User: Which surface does this nanobody cover on its target, a C-type lectin domain-containing protein from Poeciliinae?

Target: MKTVTALLFFGAFLALNEAADPEVQPDDPVPDVIYQSADLMMSKISCPVGWSGFGNRCFRYFGTVKTWARAERHCLSLGAQLASVHSLLEHHQIQNLISESGGGDQETWIGASDAEENSFWFWSDGRVFQFTNWCSGQPDNLGAKQHCVLMNHSANKCWNDEQCTFNRPYVCVKKL

Starting nanobody: EVQLVESGGGLVQAGGSLRLSCVASGIGASVDFMAWYRQPPGNERDWVATILGGITLYADSVKGRFTVSRDNAKNTLYLQMNSLEPEDTATYYCWDLRRAIWGQGTLVTVSS

This is the structural model for those sequences.
């Protein structure tokens, strides 16, 4: 074995051949291996690459713009749905996710709609619609056409209802 | 039971500064995940700033003038408010993001 590398794991083994002599040890990225092989930590399944974990859910921002329905379809193709939000903590965690993903403070689709019956809001992921963070005076259903929900509206970055056919970036969510 | 008590409000002239404190007390109290909100007279509460562990977020109207910080040893959240404007007049509340509880509020009045 040509070999070999590494150094601080007491690991295994060497170089060799021409070396045919070799050892080192079992070496290597011991810190990485230790963290990776800490089996107690493996039960905390981390989110897939590109997704950020909050609580028991994984979230991802997409800066491409789509209508609400097309955004939901894209989330579904990834085994996800447009994000539901259930506390100020989650709201601010998603707000930070959008900023860290290059979205700045742009208005962003989340998974609520009342398109089936006005004023009856549903999360597309089926969770109970209870927590809200509406901006002052919202929802106002302007022109009787606003049936989907944005976050990051106004200086307070709260929620607004908007026409579902407008194009916005969006956040998907899926369970761990 | 965790309780939040704000202090440090008062009357200040435009251009001045104030530092607000929010002390968290009780078993399990911490200030790692906190927000500041304010309620101007006759208006609803507006978001001001949030701390999520090591991350800070600010509303547009206070960016560059206000700084949120904390002292974990004292379980105290701070809001440093500089370059105060009359529009900053409000009752300021801290909010525990994990426990979903408000403090009692402290009044800030900025005179022109």
């Amino acid at each position: 074995m040509k070999t070999v590398t590494a150094l601080l794991f007491f690991g295994a083994f060497l170089a060799l051949n021409e070396a045919a002599d070799p050892e080192v040890q079992p070496d290597d990225p011991v810190p990485d291996v230790i963290y990776q092989s800490a089996d107690l930590m493996m039960s905390k399944i981390s989110c897939p690459v590109g997704w950020s974990g909050f609580g028991n859910r994984c979230f991802r921002y997409f800066g491409t713009v789509k209508t609400w329905a097309r955004a939901e379809r894209h989330c579904l193709s990834l085994g996800a749905q447009l994000a539901s939000v259930h506390s100020l903590l989650e709201h601010h965690q998603i707000q930070n996710l959008i900023s860290e993903s290059g979205g700045g403070d742009q208005e962003t689709w989340i998974g609520a709609s009342d398109a089936e019956e006005n004023s009856f809001w549903f999360w597309s992921d089926g969770r109970v619609f209870q927590f809200t963070n509406w901006c002052s005076g919202q929802p106002d259903n302007l022109g009787a056409k606003q049936h989907c929900v944005l976050m990051n509206h106004s200086a307070n970055k709260c929620w607004n209802d908007e026409q579902c056919t407008f194009n916005r970036p969006y956040v998907c969510v899926k369970k761990l | 039971e965790v309780q939040l008590v704000e202090s440090g409000g008062g009357l200040v002239q435009a251009g001045g500064s104030l530092r607000l404190s929010c002390v968290a007390s009780g078993i399990g109290a911490s200030v790692d995940f906190m927000a500041w909100y304010r309620q101007p007279p006759g208006n609803e509460r507006d978001w001001v700033a949030t701390i999520l562990g090591g991350i800070t977020l600010y509303a547009d109207s206070v960016k560059g003038r206000f700084t949120v910080s904390r002292d974990n040893a004292k379980n105290t959240l701070y809001l440093q408010m500089n370059s105060l404007e009359p529009e900053d007049t409000a009752t300021y509340y801290c909010w525990d993001l994990r426990r979903a509880i408000w403090g009692q509020g402290t009044l800030v009045t900025v005179s022109s």

Model: It covers a helical stretch from target Leu88 to Asn96, plus a patch around Asn156 and Lys157. Its CDR3 lies against target Leu88 and Leu89, its CDR2 follows the helix from His92 to Asn96, and its framework touches both the helix and the patch. Numbering is sequential along each chain, with no antibody scheme. All structures and outcomes here come from computational prediction, so real binding may differ.

User: What happens with L52R and G54S in CDR2?

Model: Predicted binding is greatly reduced, and the starting design remains the incumbent, the best so far. Binder Leu52 rests against target His92 and Gln93, while Gly54 has no lasting contact. The new design cannot be placed reliably. A long, charged arginine may fit poorly in leucine's place, though losing glycine's flexibility could also matter.

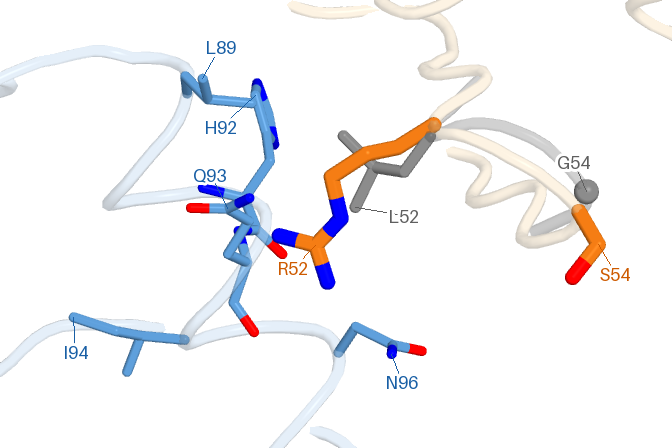
L52R and G54S are overlaid on the earlier pose, with old side chains gray, new ones orange and target residues, including His92 and Gln93, blue. Each close-up shows one of several predicted models, with close polar atoms joined by dashes; the discussion ignores those that don't recur across predictions.

User: What about A100D in CDR3?

Model: It ranks better and becomes the incumbent. Neither alanine nor aspartate steadily touches the target here, but binder Glu44 now meets target Ser136 and binder Leu97 reaches target His92, while binder Asp60 leaves target Ala155. The benefit is probably indirect.

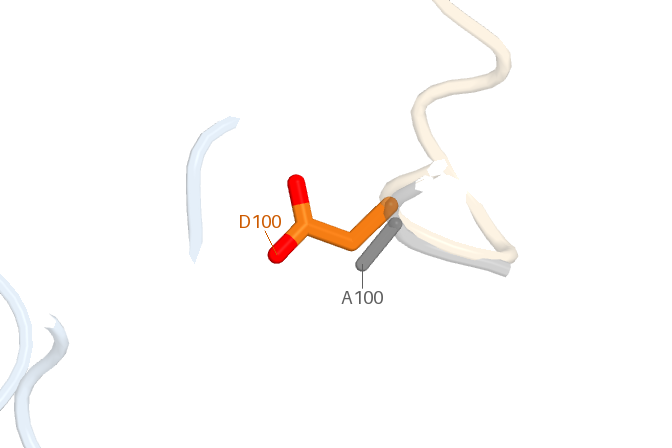
A100D is shown with no target residue near enough to draw.

User: And F33Y in CDR1 with W95V in CDR3?

Model: The pair outperforms the incumbent in silico, and both replacements are kept. Binder Tyr33 lies against target Leu89 as phenylalanine does, whereas the small Val95 only grazes target Leu88, where tryptophan makes fuller contact. These contacts do not explain the gain, and neither replacement can be credited alone.

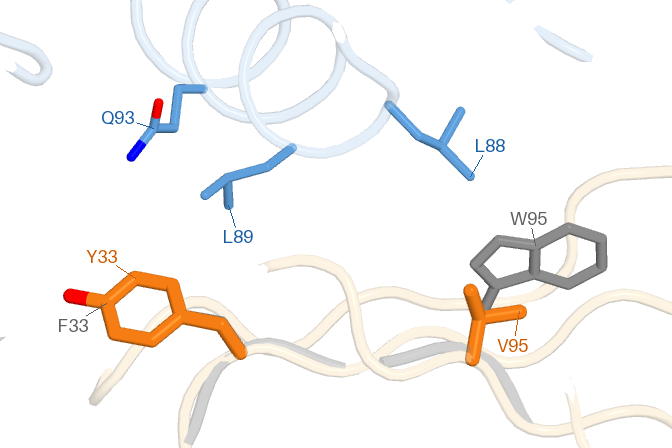
F33Y and W95V appear near target Leu88, Leu89 and Gln93, with the old binder overlaid on the new pose.

User: How do I55L and R99N fare?

Model: Predicted binding is essentially unchanged, so the incumbent stays. In CDR2, Ile55 sits against target Asn96, while its isomer leucine only brushes Asn96 and Glu100. New contacts, binder Trp47 with target Asn156 and binder Leu52 with target Asn96, may compensate. CDR3 position 99 has no steady partner either way.

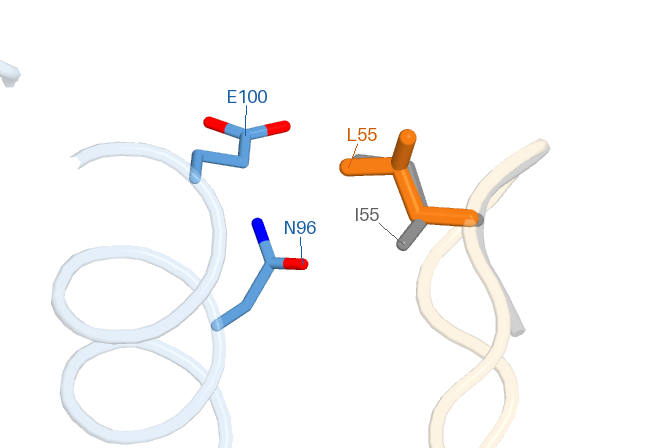
I55L is shown beside target Asn96 and Glu100.

User: What do G28A and S30T do in CDR1?

Model: The design ranks about the same and is not kept. Each replacement adds a methyl group at a position with no stable target contact before or after.

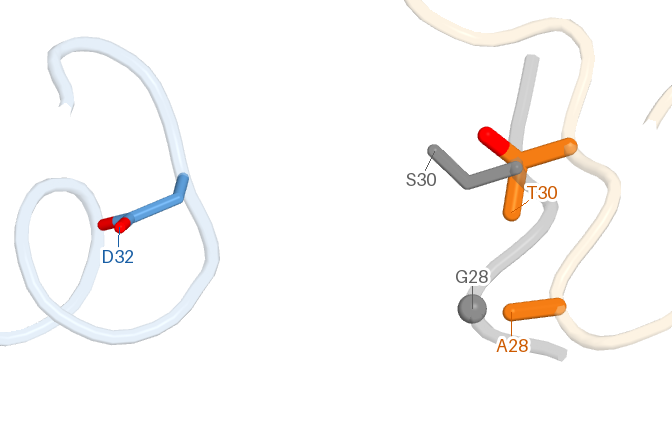
G28A and S30T are shown with target Asp32.

User: What about L57Q with R99D?

Model: This is a predicted loss, and both are dropped. In CDR2, Gln57 retains leucine's contact with target Asn96 and adds a hydrogen bond to target Ser99. Asn96 also trades binder Ile55 for Leu52, while binder position 99 stays unengaged. The hydrogen bond may not repay the cost of taking a polar amide out of water, but the charge reversal at 99 could contribute too.

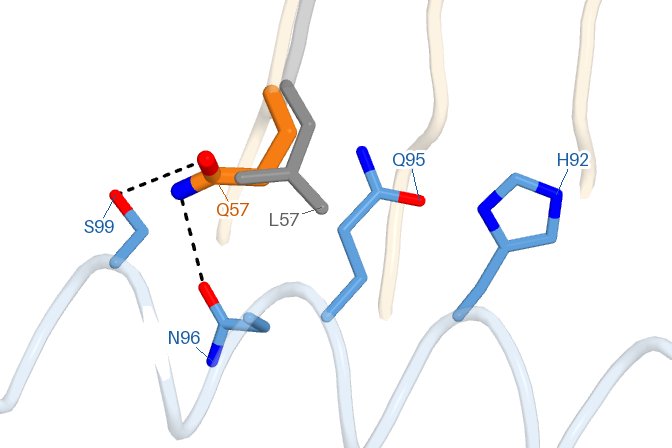
L57Q is shown near target Gln95, Asn96 and Ser99.

User: And L52M with R99Y?

Model: That design ranks worse than the incumbent. Binder Met52 keeps leucine's contacts with target His92 and Gln93 and extends to Asn96, while Tyr99, like arginine, finds no steady partner. Flexible methionine may fit less snugly than branched leucine, although this pair cannot isolate the cause.

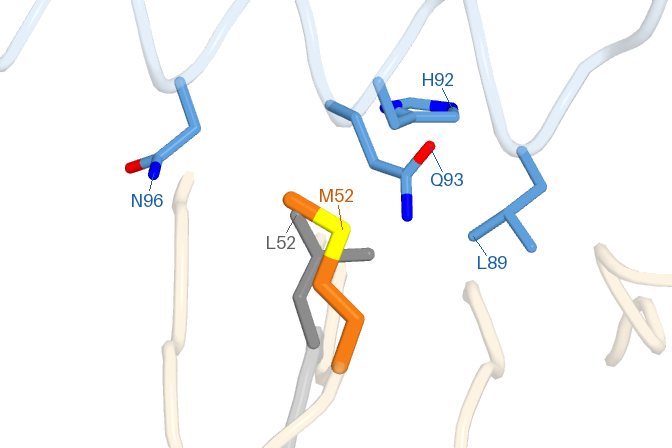
L52M is shown with target His92, Gln93 and Asn96.

User: What comes of combining L52Y and L57Q?

Model: Predicted affinity is far lower, so the incumbent holds. Its Leu52 covers target His92 and Gln93, and its Leu57 covers Asn96. With both replaced, no dependable binding arrangement emerges. Added bulk and polarity along this face of CDR2 plausibly disturb its fit to the helix.

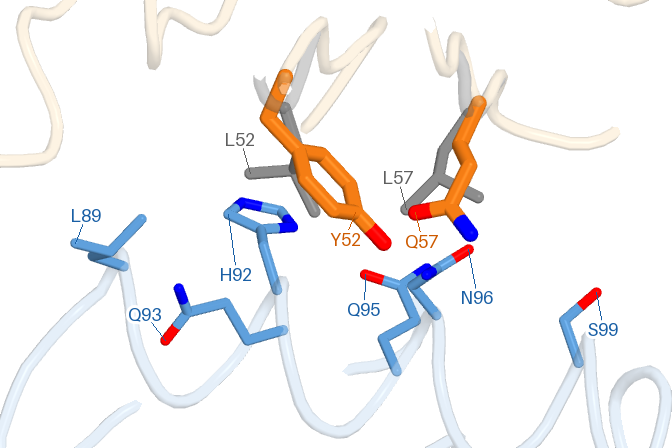
L52Y and L57Q are overlaid on the earlier pose near target His92, Gln93 and Asn96.

User: And L52Y paired with Y33F?

Model: It underperforms in silico and is set aside. Binder position 33 touches target Leu89 with either ring. Binder Tyr52 keeps target Gln93 but loses leucine's contact with His92, suggesting that the large ring cannot settle where leucine does.

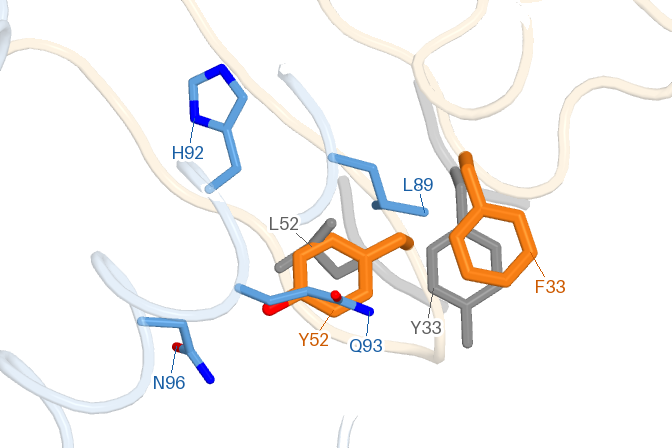
L52Y and Y33F are shown with target Leu89, His92 and Gln93.

User: How does A29D with L52M compare?

Model: Predicted binding is reduced, and neither is kept. CDR1 position 29 has no steady contact in either form, and binder Met52 still meets target His92 and Gln93. Binder Asp60 gains packing and a backbone hydrogen bond with target Ala155, while binder Trp47 loses its backbone hydrogen bond to target Asn156. Methionine is now common to two losses, making it the likelier cause.

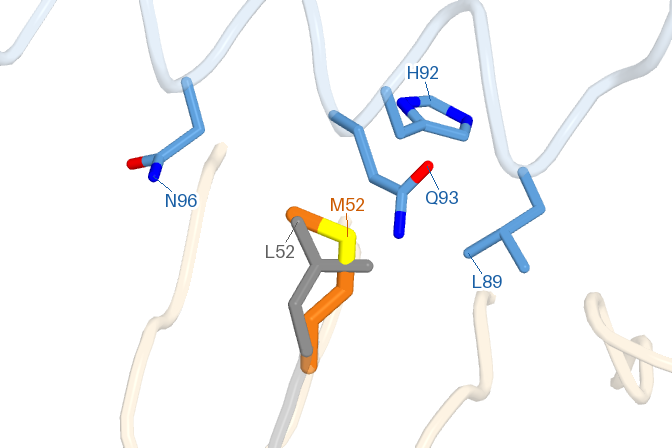
L52M is shown among target Leu89, His92, Gln93 and Asn96.

User: What about V31T and L57F?

Model: They bring a predicted gain and form the new incumbent. Binder Phe57 spans target Gln95 and Asn96, where the preceding design's leucine meets only Asn96. Binder Tyr37 shifts its packing from target Leu88 to His92, binder Ile55 loosens from Asn96, and the salt bridge between binder Asp60 and target Lys157 disappears. A broad ring may cover the helix's amide side chains better, though CDR1 position 31, without steady contact before or after, could help indirectly.

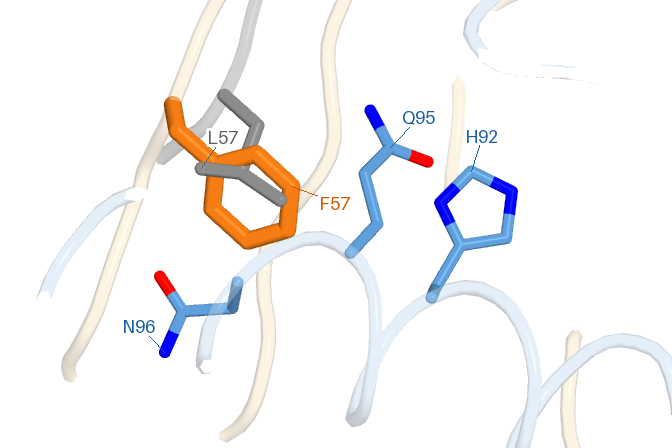
L57F is shown beside target His92, Gln95 and Asn96.

User: What follows from Y33F with I55L?

Model: Predicted affinity is about level, leaving the incumbent in place. Either ring at binder position 33 rests on target Leu89, and either isomer at 55 merely skims target Asn96 and Glu100. The tyrosine hydroxyl appears to matter little here.

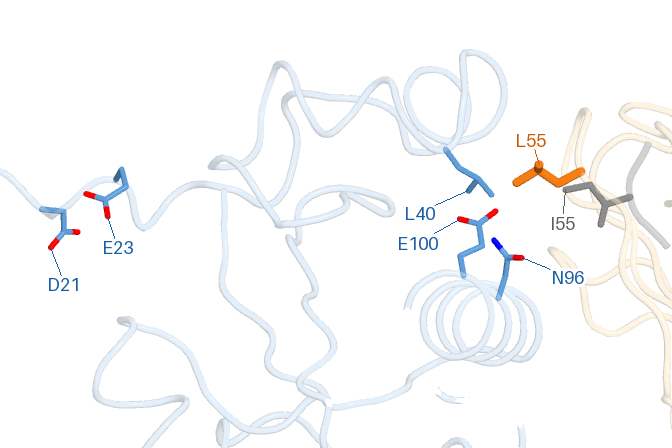
I55L is shown with target residues including Asn96 and Glu100.

User: And L97Y alone?

Model: It ranks far worse and is discarded. In CDR3, Leu97 nestles against target Leu88, Leu89 and His92, with a hydrogen bond between its backbone and that of Leu89. With tyrosine, the binder has no trustworthy placement. The larger, more polar side chain probably overfills this mostly hydrophobic spot.

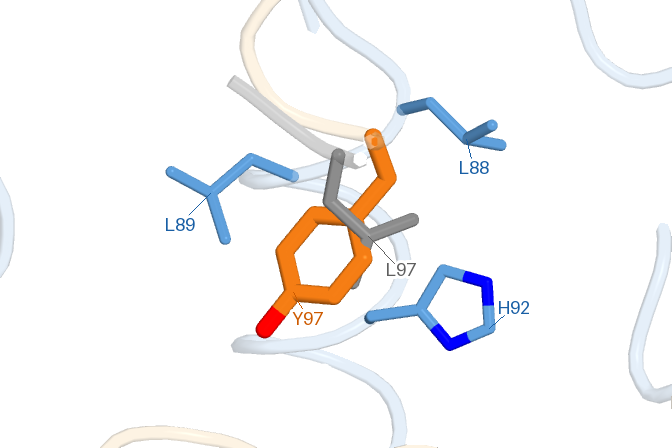
L97Y is overlaid on the earlier pose by target Leu88, Leu89 and His92.

User: What does L52M do by itself?

Model: Predicted affinity is lower, so leucine stays. Binder Met52 adds target Asn96 to the existing His92 and Gln93 contacts, yet this time the loss belongs to methionine alone. Shape seems to matter more here than reach.

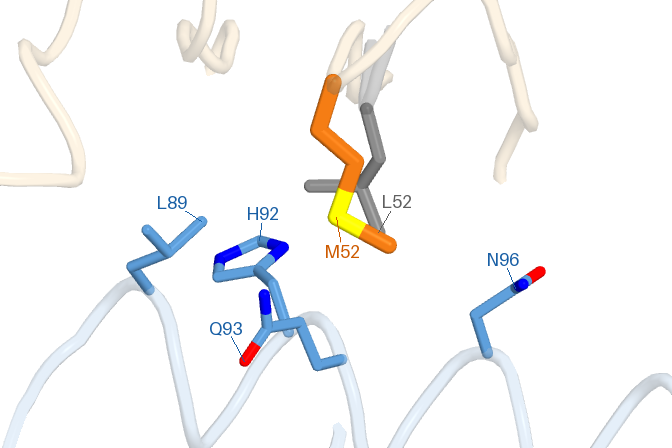
L52M appears next to target His92, Gln93 and Asn96.

User: How about F57S?

Model: The design underperforms the incumbent in silico. Binder Ser57 gives up phenylalanine's contacts with target Gln95 and Asn96, and the nanobody shifts. Its Tyr37 packing returns from target His92 to Leu88, its Asp60 regains the salt bridge to target Lys157, and its Trp47 loses the backbone hydrogen bond to target Asn156. Serine is probably too small to support this edge of the interface.

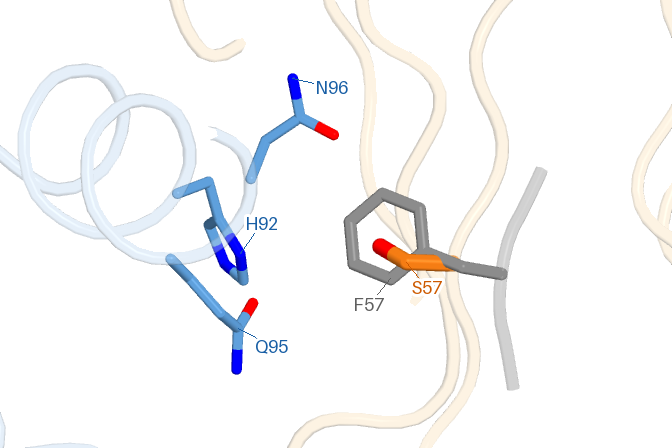
F57S is shown near target His92, Gln95 and Asn96.

User: And L52T?

Model: It causes a large predicted loss and is not kept. Binder Thr52 loses target His92 and Gln93 and only grazes Asn96. The contacts of binder Tyr37, Trp47 and Asp60 change as they do with F57S. Short, polar threonine apparently cannot fill leucine's space, and the restored salt bridge does not make up for it.

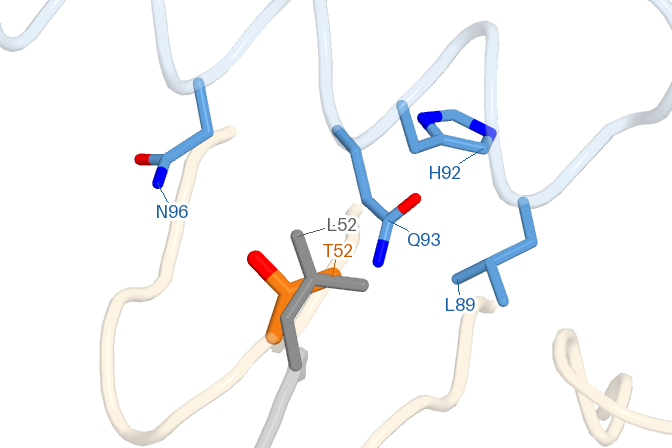
L52T is shown with target His92, Gln93 and Asn96.

User: Which design is best overall?

Model: The incumbent carrying V31T, F33Y, L57F, W95V and A100D ranks far better than the start, and its interface is predicted with confidence.

Its sequence: EVQLVESGGGLVQAGGSLRLSCVASGIGASTDYMAWYRQPPGNERDWVATILGGITFYADSVKGRFTVSRDNAKNTLYLQMNSLEPEDTATYYCVDLRRDIWGQGTLVTVSS

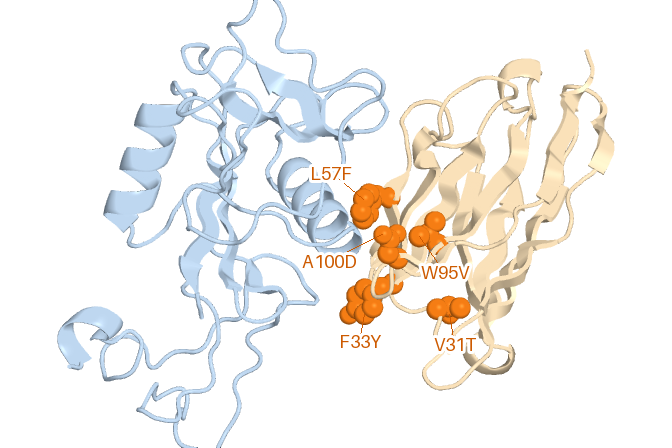
The final complex shows the target in pale blue and the binder in pale orange, with side chains that differ from the start as orange spheres.

User: What does this target want from a binder?

Model: The predictions favor close packing around target His92, which binder Tyr37 and Thr50 hydrogen-bond and binder Trp47, Leu52 and Leu97 surround. Beside the helix, binder Asp46 and Trp47 hydrogen-bond to target Asn156, and binder Glu44 meets target Ser136. The framework residues and Thr50 are never varied, so their importance is inferred from contacts alone.

On the binder, the favored side chains are leucine at 52, leucine at 97 against target Leu88 and Leu89, and a broad hydrophobic ring at 57 over target Gln95 and Asn96. Either phenylalanine or tyrosine appears to suit binder position 33, valine is accommodated at 95, and conservative replacements at 28, 30 and 55 seem tolerated.

The predictions argue against methionine or threonine at 52, serine at 57 and tyrosine at 97. Arginine or tyrosine at 52 and glutamine at 57 also look unfavorable, though they appear only alongside other replacements. Above all, they discourage trading a snug fit on the helix for an extra hydrogen bond or salt bridge.